Student: Which surface does this minibinder cover on its target, the DUF4145 domain-containing protein from Enterobacterales?

The target sequence is MVYNYHISTYPTQEQEEIRPTWFGETLNKDRQLYVIMNEMYIAFQNKSFILAAIGLRTIFDRTVEVLNIHPGYTLGQKVDILKEEGFIGETERSQLKIVTEAGNSAAHRTWAPNETEFKSLLVIIENFVMRTILKNEDIFKITEKLPAKYPRPPKKQE

The starting binder is MTDEEEYADNFLRMLRLAGGLTGEEVIRFMRLLQSAGNDPAARRERLKEVLREMEEEIRRSAAQ

Tutor: It covers two helical stretches and the loop between them. The target offers nonpolar Ile98, Leu121 and Ile124, charged Arg93, Lys97, Glu101 and Glu117, and Trp111 in the loop. The binder has 64 residues, so any higher number belongs to the target. All structures and binding outcomes here are computed, with none tested by experiment.

Student: With the starting binder as the baseline, what happens with p.Tyr7Ile, p.Leu15Met and p.Gly23Arg?

Tutor: In the binder's first helix, Tyr7 hydrogen-bonds to target Glu117, while Leu15 rests against Ile98 and Ile124 and has a backbone hydrogen bond with Gln95. Gly23, in the second helix, grazes Arg93 and Lys97. The mutant comes out far behind in the prediction, with no reliable placement. Losing the tyrosine hydroxyl or adding positive charge near basic residues could each hurt.

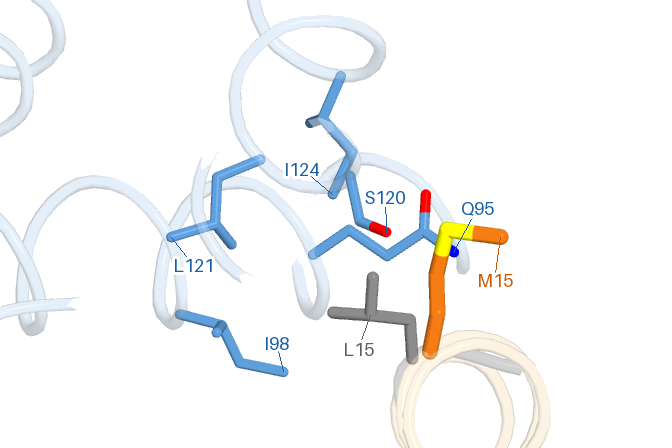
The p.Leu15Met swap is overlaid on the baseline pose, with the old side chain gray, the new one orange, and target residues including Ile98 and Ile124 blue. Dashes in these pictures mark polar contacts in a single prediction; the text goes by what most predictions agree on, which may be fewer bonds.

Student: What about p.Ala8Gln, p.Leu21Glu and p.Arg31Asn?

Tutor: Binder Ala8 brushes Thr116, loop residue Leu21 makes backbone hydrogen bonds with Arg93 and Ser94, and Arg31 in the second helix forms a salt bridge with Glu101. The calculation strongly disfavors this mutant and leaves its position uncertain. Asparagine cannot keep that salt bridge, though the other swaps may share the blame.

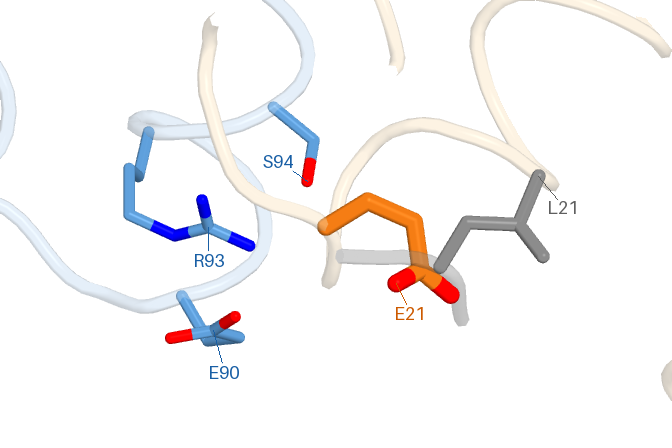
The p.Leu21Glu swap is overlaid on the baseline pose near target Glu90, Arg93 and Ser94.

Student: And p.Tyr7Ser, p.Leu15Phe and p.Ala18Leu?

Tutor: All lie in the first helix, where Tyr7 meets Glu117, Leu15 meets Ile98 and Ile124, and Ala18 has a backbone hydrogen bond with Ser94. This mutant is predicted to bind much more weakly, and no dependable arrangement emerges. Serine may fall short of Glu117, while the larger side chains may crowd the target.

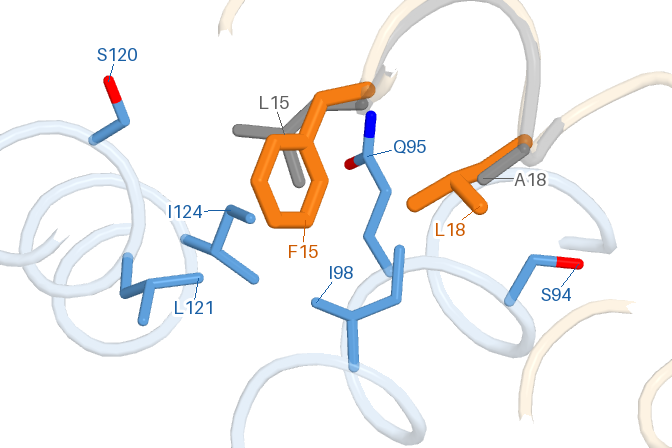
The p.Leu15Phe and p.Ala18Leu swaps are overlaid on the baseline pose beside target Ser94, Ile98 and Ile124.

Student: How do p.Gly19Ser, p.Thr22Glu and p.Ile27Gln fare?

Tutor: Gly19, late in the first helix, skims Glu90, Thr91 and Ser94, and loop residue Thr22 skims Arg93. Ile27 in the second helix leans on Lys97 and Glu101. The prediction puts this mutant far behind, without a trustworthy binding geometry. Perhaps space is tight at position 19, or glutamine covers the carbon stems of those charged residues less well.

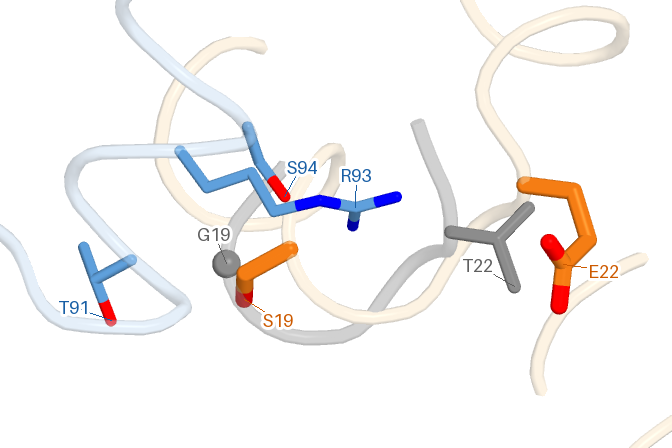
The p.Gly19Ser and p.Thr22Glu swaps appear with target Thr91, Arg93 and Ser94.

Student: What do p.Gly23Tyr and p.Arg43Gln do?

Tutor: Gly23 lies near Arg93 and Lys97. Arg43, from the third helix, rests on Trp111, hydrogen-bonds to the Ala112 backbone and pairs with Glu117. The mutant is heavily disfavored by the calculation and cannot be placed with confidence. Glutamine lacks arginine's charge and reach, a plausible cost, but the bulky tyrosine may also matter.

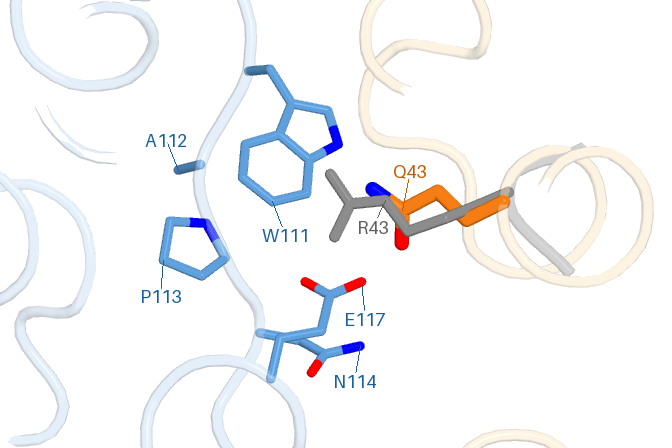
The p.Arg43Gln swap is overlaid on the baseline pose near target Trp111, Ala112 and Glu117.

Student: Suppose the swaps are p.Gly23Asp, p.Val26Thr and p.Arg31His.

Tutor: Along the second helix, Gly23 grazes Arg93 and Lys97, Val26 touches Ile98, and Arg31 pairs with Glu101. Predicted binding is about unchanged, so the baseline stays. Asp23 forms salt bridges with Arg93 and Lys97, Thr26 still touches Ile98, and His31 hydrogen-bonds to Glu101. The new charge pairs may offset the lost one and the lost contacts of Leu15 with Gln95 and Ile27 with Lys97.

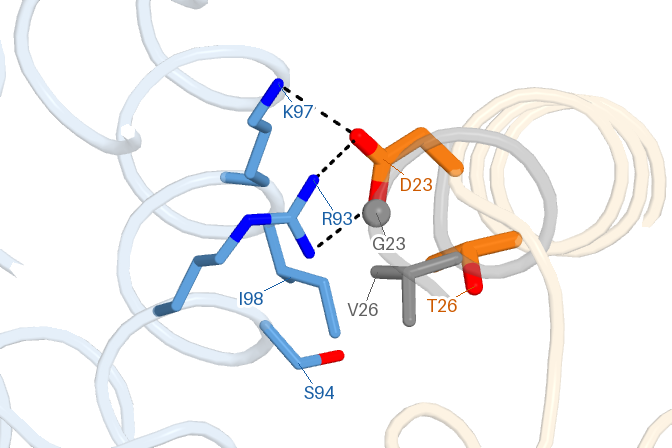
The p.Gly23Asp and p.Val26Thr swaps appear with target Arg93, Lys97 and Ile98.

Student: What about p.Met30Tyr with p.Arg43Glu?

Tutor: Met30, in the second helix, nestles among Ile98, Glu101, Ala102 and Trp111, and Arg43 pairs with Glu117. Much weaker binding is predicted, with no settled placement. Glutamate at position 43 would probably repel Glu117, and the tyrosine's effect cannot be separated from that.

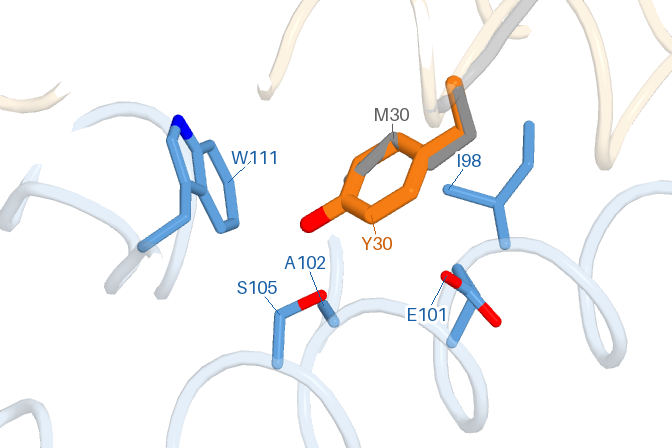
The p.Met30Tyr swap is overlaid on the baseline pose among target Ile98, Glu101, Ala102 and Trp111.

Student: And p.Gly19His with p.Asn38Trp?

Tutor: Both original residues make only glancing contact, Gly19 around Thr91 and Ser94, and Asn38, in a binder loop, with Trp111 and Ala112. The mutant falls far behind in the prediction, and its docking is uncertain. These edge positions may lack room for large rings.

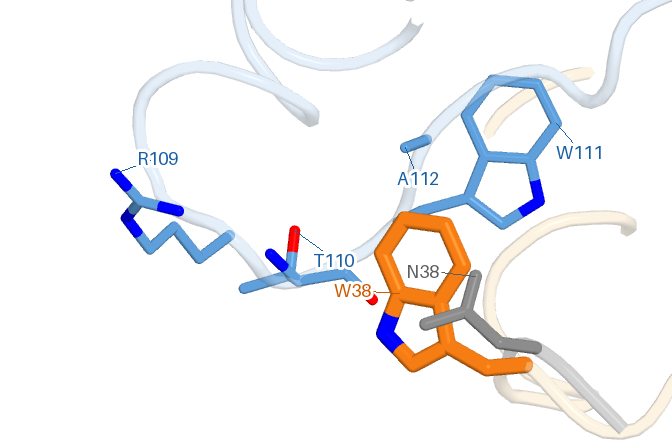
The p.Asn38Trp swap is overlaid on the baseline pose near target Arg109, Trp111 and Ala112.

Student: What follows from p.Ala8Met, p.Phe11Val and p.Asn38Tyr?

Tutor: Ala8 just reaches Thr116 and Asn38 the Trp111 loop, whereas Phe11 in the first helix lies across Glu117, Ser120 and Leu121. The calculation strongly disfavors this mutant and finds no convincing fit. Valine probably leaves much of the ring's footprint uncovered, although either enlarged residue could contribute.

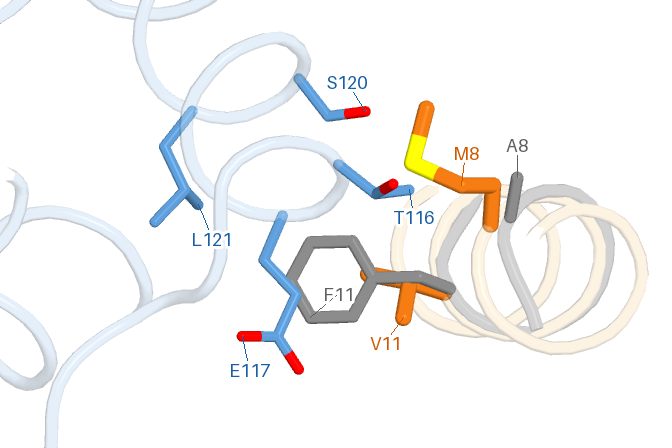
The p.Phe11Val and p.Ala8Met swaps are overlaid on the baseline pose beside target Thr116, Glu117, Ser120 and Leu121.

Student: How about p.Leu21Asn and p.Val26Ser?

Tutor: Leu21 has backbone hydrogen bonds with Arg93 and Ser94, and Val26 sits against Ile98. This mutant is predicted to bind far more weakly. The binder shifts, giving Asn21 a backbone hydrogen bond with Lys97 and Ser26 a hydrogen bond with Glu101, while Leu15 leaves Gln95 and Ile124 and Ala18 leaves Ser94. The new polar contacts apparently do not repay the lost seating of the first helix.

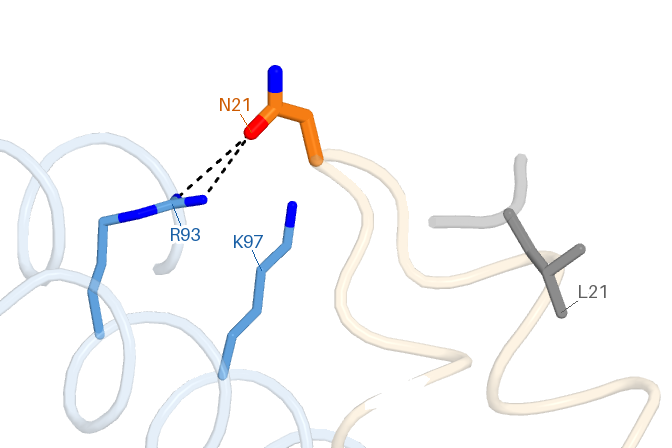
The p.Leu21Asn swap appears with target Arg93 and Lys97, the old binder overlaid on the new pose.

Student: What does p.Gly23Leu do alone?

Tutor: Gly23 has only slight contact with Arg93 and Lys97. The mutant comes out far behind in the prediction. Leu23 finds no lasting partner, Ile27 loses its packing against Lys97 and Glu101, and Arg31 loses its packing against Glu101. Nonpolar bulk here seems to unseat the second helix, without the charge pairing that aspartate offers.

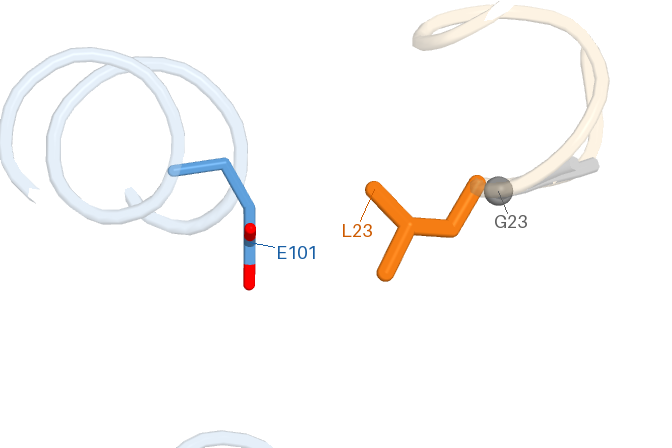
The p.Gly23Leu swap appears with target Glu101, the old binder overlaid on the new pose.

Student: And p.Tyr7His, p.Ile27Trp and p.Met30Arg?

Tutor: Tyr7 bonds to Glu117, Ile27 leans on Lys97 and Glu101, and Met30 sits between Ile98 and Trp111. The calculation disfavors the mutant by a wide margin, leaving its contacts unresolved. Burying a charge at position 30 may be costly, as may fitting tryptophan at 27.

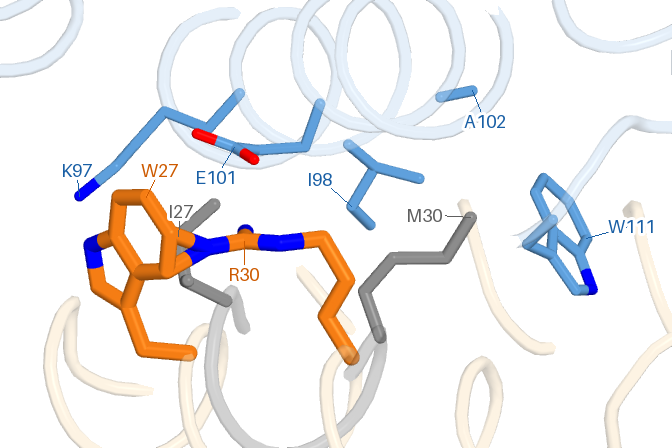
The p.Met30Arg and p.Ile27Trp swaps appear with target Lys97, Ile98, Glu101 and Trp111.

Student: What about p.Met30Phe with p.Gln34Trp?

Tutor: Met30 touches Ile98, Glu101, Ala102 and Trp111. One helical turn along, Gln34 hydrogen-bonds to Ser105 and rests on Trp111. This mutant is predicted to bind more tightly and becomes the baseline. Phe30 contacts Ile98, while Trp34 spreads over Glu101, Ala102, Trp111 and Pro113 and hydrogen-bonds to Glu117. The rings may fill this partly nonpolar patch better, though neither can be credited alone.

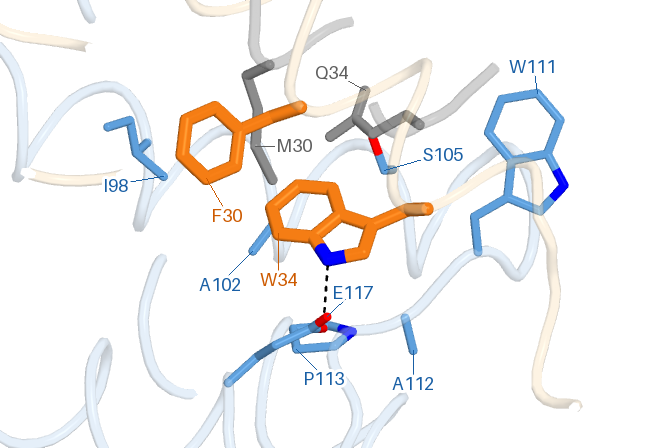
The p.Gln34Trp and p.Met30Phe swaps appear with target Ile98, Trp111, Pro113 and Glu117.

Student: On that baseline, what do p.Tyr7Ile and p.Phe11Ile do?

Tutor: Tyr7 now touches Thr116 as well as bonding to Glu117, and Phe11 covers Glu117, Ser120 and Leu121. Predicted binding is much weaker, with no credible placement. Isoleucine is nonpolar but shorter and branched, which suggests that this surface needs ring shape, the tyrosine hydroxyl, or both.

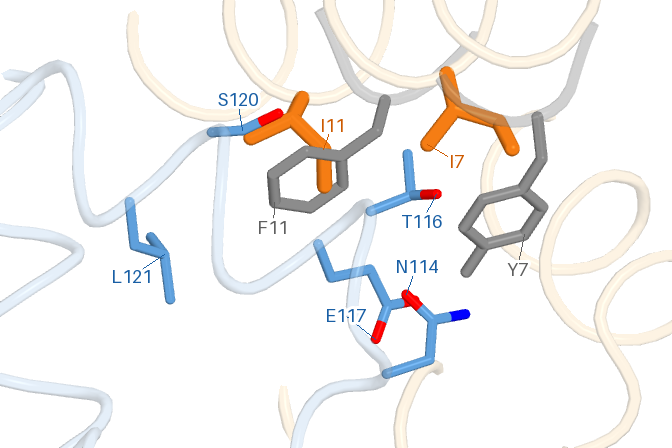
The p.Phe11Ile and p.Tyr7Ile swaps appear with target Thr116, Glu117, Ser120 and Leu121.

Student: How does p.Asn38Gln fare?

Tutor: Asn38 only brushes Ala112 in this baseline. The mutant is disfavored by the calculation and is not kept. Gln38 grazes Trp111 and Ala112, while binder Ser35 loses a contact with Trp111 that comes with the aromatic pair. Even one extra methylene may disturb how this loop sits.

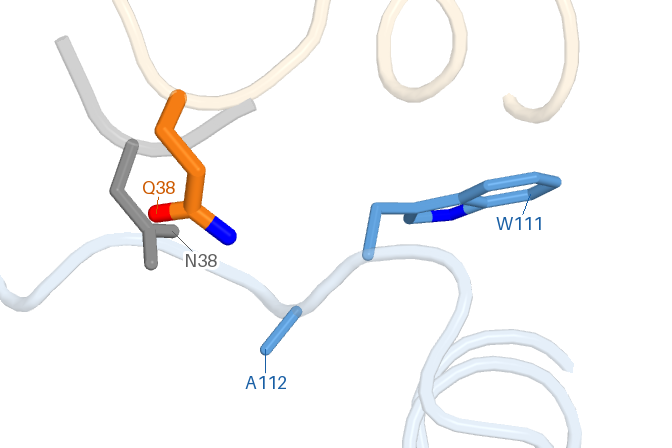
The p.Asn38Gln swap appears beside target Trp111 and Ala112.

Student: And p.Ile27Val?

Tutor: Ile27 currently rests against Glu101. The mutant comes out about level in the prediction, so the baseline keeps isoleucine. Val27 holds the same contact and binder Trp34 gains one with Leu121, so isoleucine's extra carbon seems dispensable.

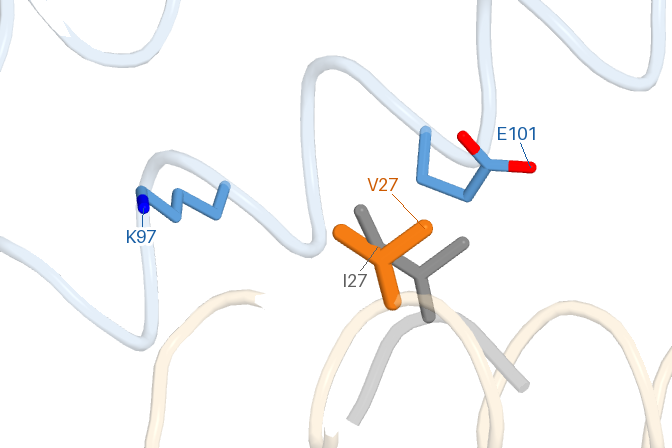
The p.Ile27Val swap appears beside target Lys97 and Glu101.

Student: What happens with p.Val26Ala?

Tutor: Val26 lies against Ile98. The calculation favors this mutant, which becomes the baseline. Ala26 has no persistent target contact in this model, so the contacts do not explain the gain. A smaller nonpolar residue might let the helix settle more comfortably.

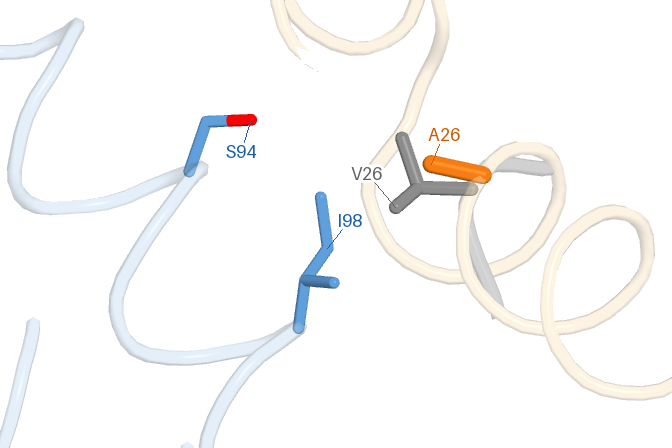
The p.Val26Ala swap appears beside target Ser94 and Ile98.

Student: What about p.Tyr7His, p.Ile27Leu and p.Phe30Val?

Tutor: Tyr7 meets Thr116 and Glu117, Ile27 meets Glu101, and Phe30 meets Ile98. The mutant is predicted to bind far more weakly. His7 keeps the Glu117 hydrogen bond but loses Thr116, Leu27 touches Lys97 and Glu101, and Val30 still reaches Ile98. Binder Trp34, however, loses Pro113 and its bond to Glu117. Smaller residues at 7 and 30 may preserve contacts while filling the interface less well.

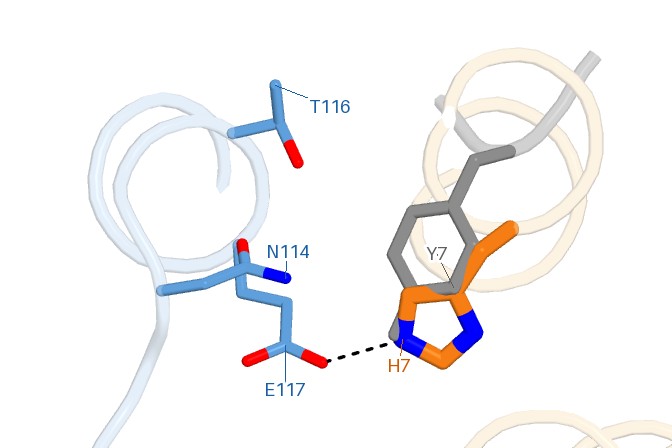
The p.Tyr7His swap appears with target Asn114, Thr116 and Glu117.

Student: And p.Leu12Asn, p.Ile27Val and p.Trp34Gln?

Tutor: Leu12, in the first helix, skims Ser120, and Ile27 touches Glu101. Trp34 covers Glu101, Ala102 and Trp111 through Pro113, and bonds to Glu117. This mutant comes out ahead in the prediction and becomes the baseline. Asn12 hydrogen-bonds to Ser120, Val27 touches Lys97 and Glu101, and the restored Gln34 bonds to Ser105 and rests on Trp111. Leu15 and Ala18 regain backbone hydrogen bonds with Gln95 and Ser94, and binder Arg31 is no longer close to the like-charged Arg109. Better overall seating may outweigh the lost tryptophan contacts, but no single swap can claim the gain.

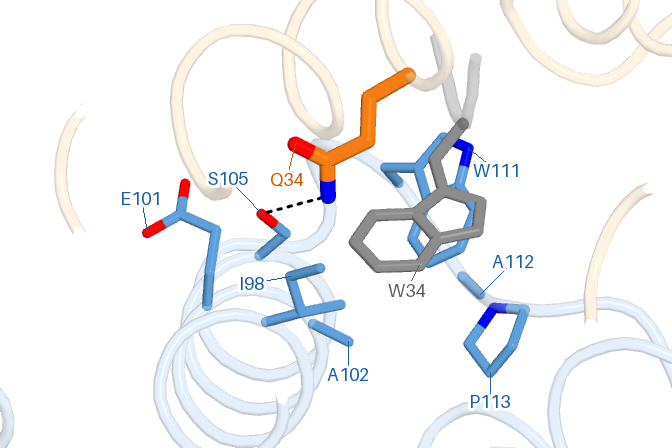
The p.Trp34Gln swap appears with target Glu101, Ser105, Trp111 and Pro113.

Student: Which design is best overall?

Tutor: This baseline, which is predicted to bind much more tightly than the start. It carries p.Leu12Asn, p.Val26Ala, p.Ile27Val and p.Met30Phe. In its confidently modeled interface, Ala26 touches Ser94 and Ile98, and Phe30 reaches Ile98, Glu101, Ala102 and Trp111.

Its sequence is MTDEEEYADNFNRMLRLAGGLTGEEAVRFFRLLQSAGNDPAARRERLKEVLREMEEEIRRSAAQ

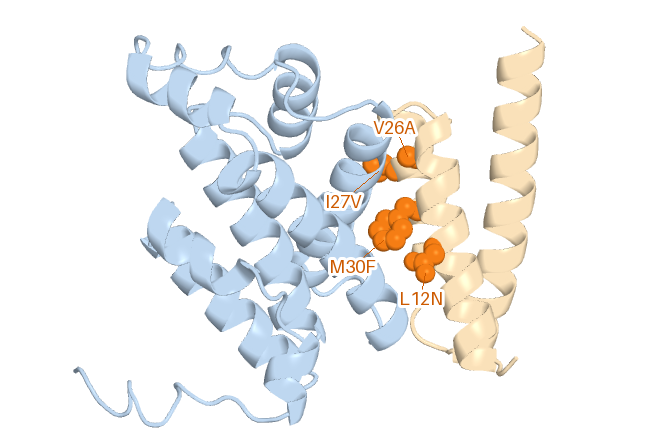
The whole final complex shows the target in pale blue and the binder in pale orange, with side chains that differ from the start as orange spheres.

Student: So what does this target want from a binder?

Tutor: The predictions favor a nonpolar center, with binder Phe11 on Leu121, Leu15 on Ile98 and Ile124, and Phe30 between Ile98 and Trp111. Beside it, they favor small alanine at 26 and accept valine or isoleucine at 27. Around it, they favor matched polar partners: Tyr7 and Arg43 for Glu117, Arg31 for Glu101, Asn12 for Ser120 and Gln34 for Ser105, along with backbone hydrogen bonds to Ser94 and Gln95.

They disfavor nonpolar bulk at 23 and a longer side chain at 38. Mutants that shrink the rings at 7, 11 or 30, enlarge Gly19, make Leu21 polar or remove the positive charge at 43 also come out behind in the predictions, though those warnings are less certain because each rests on combined swaps.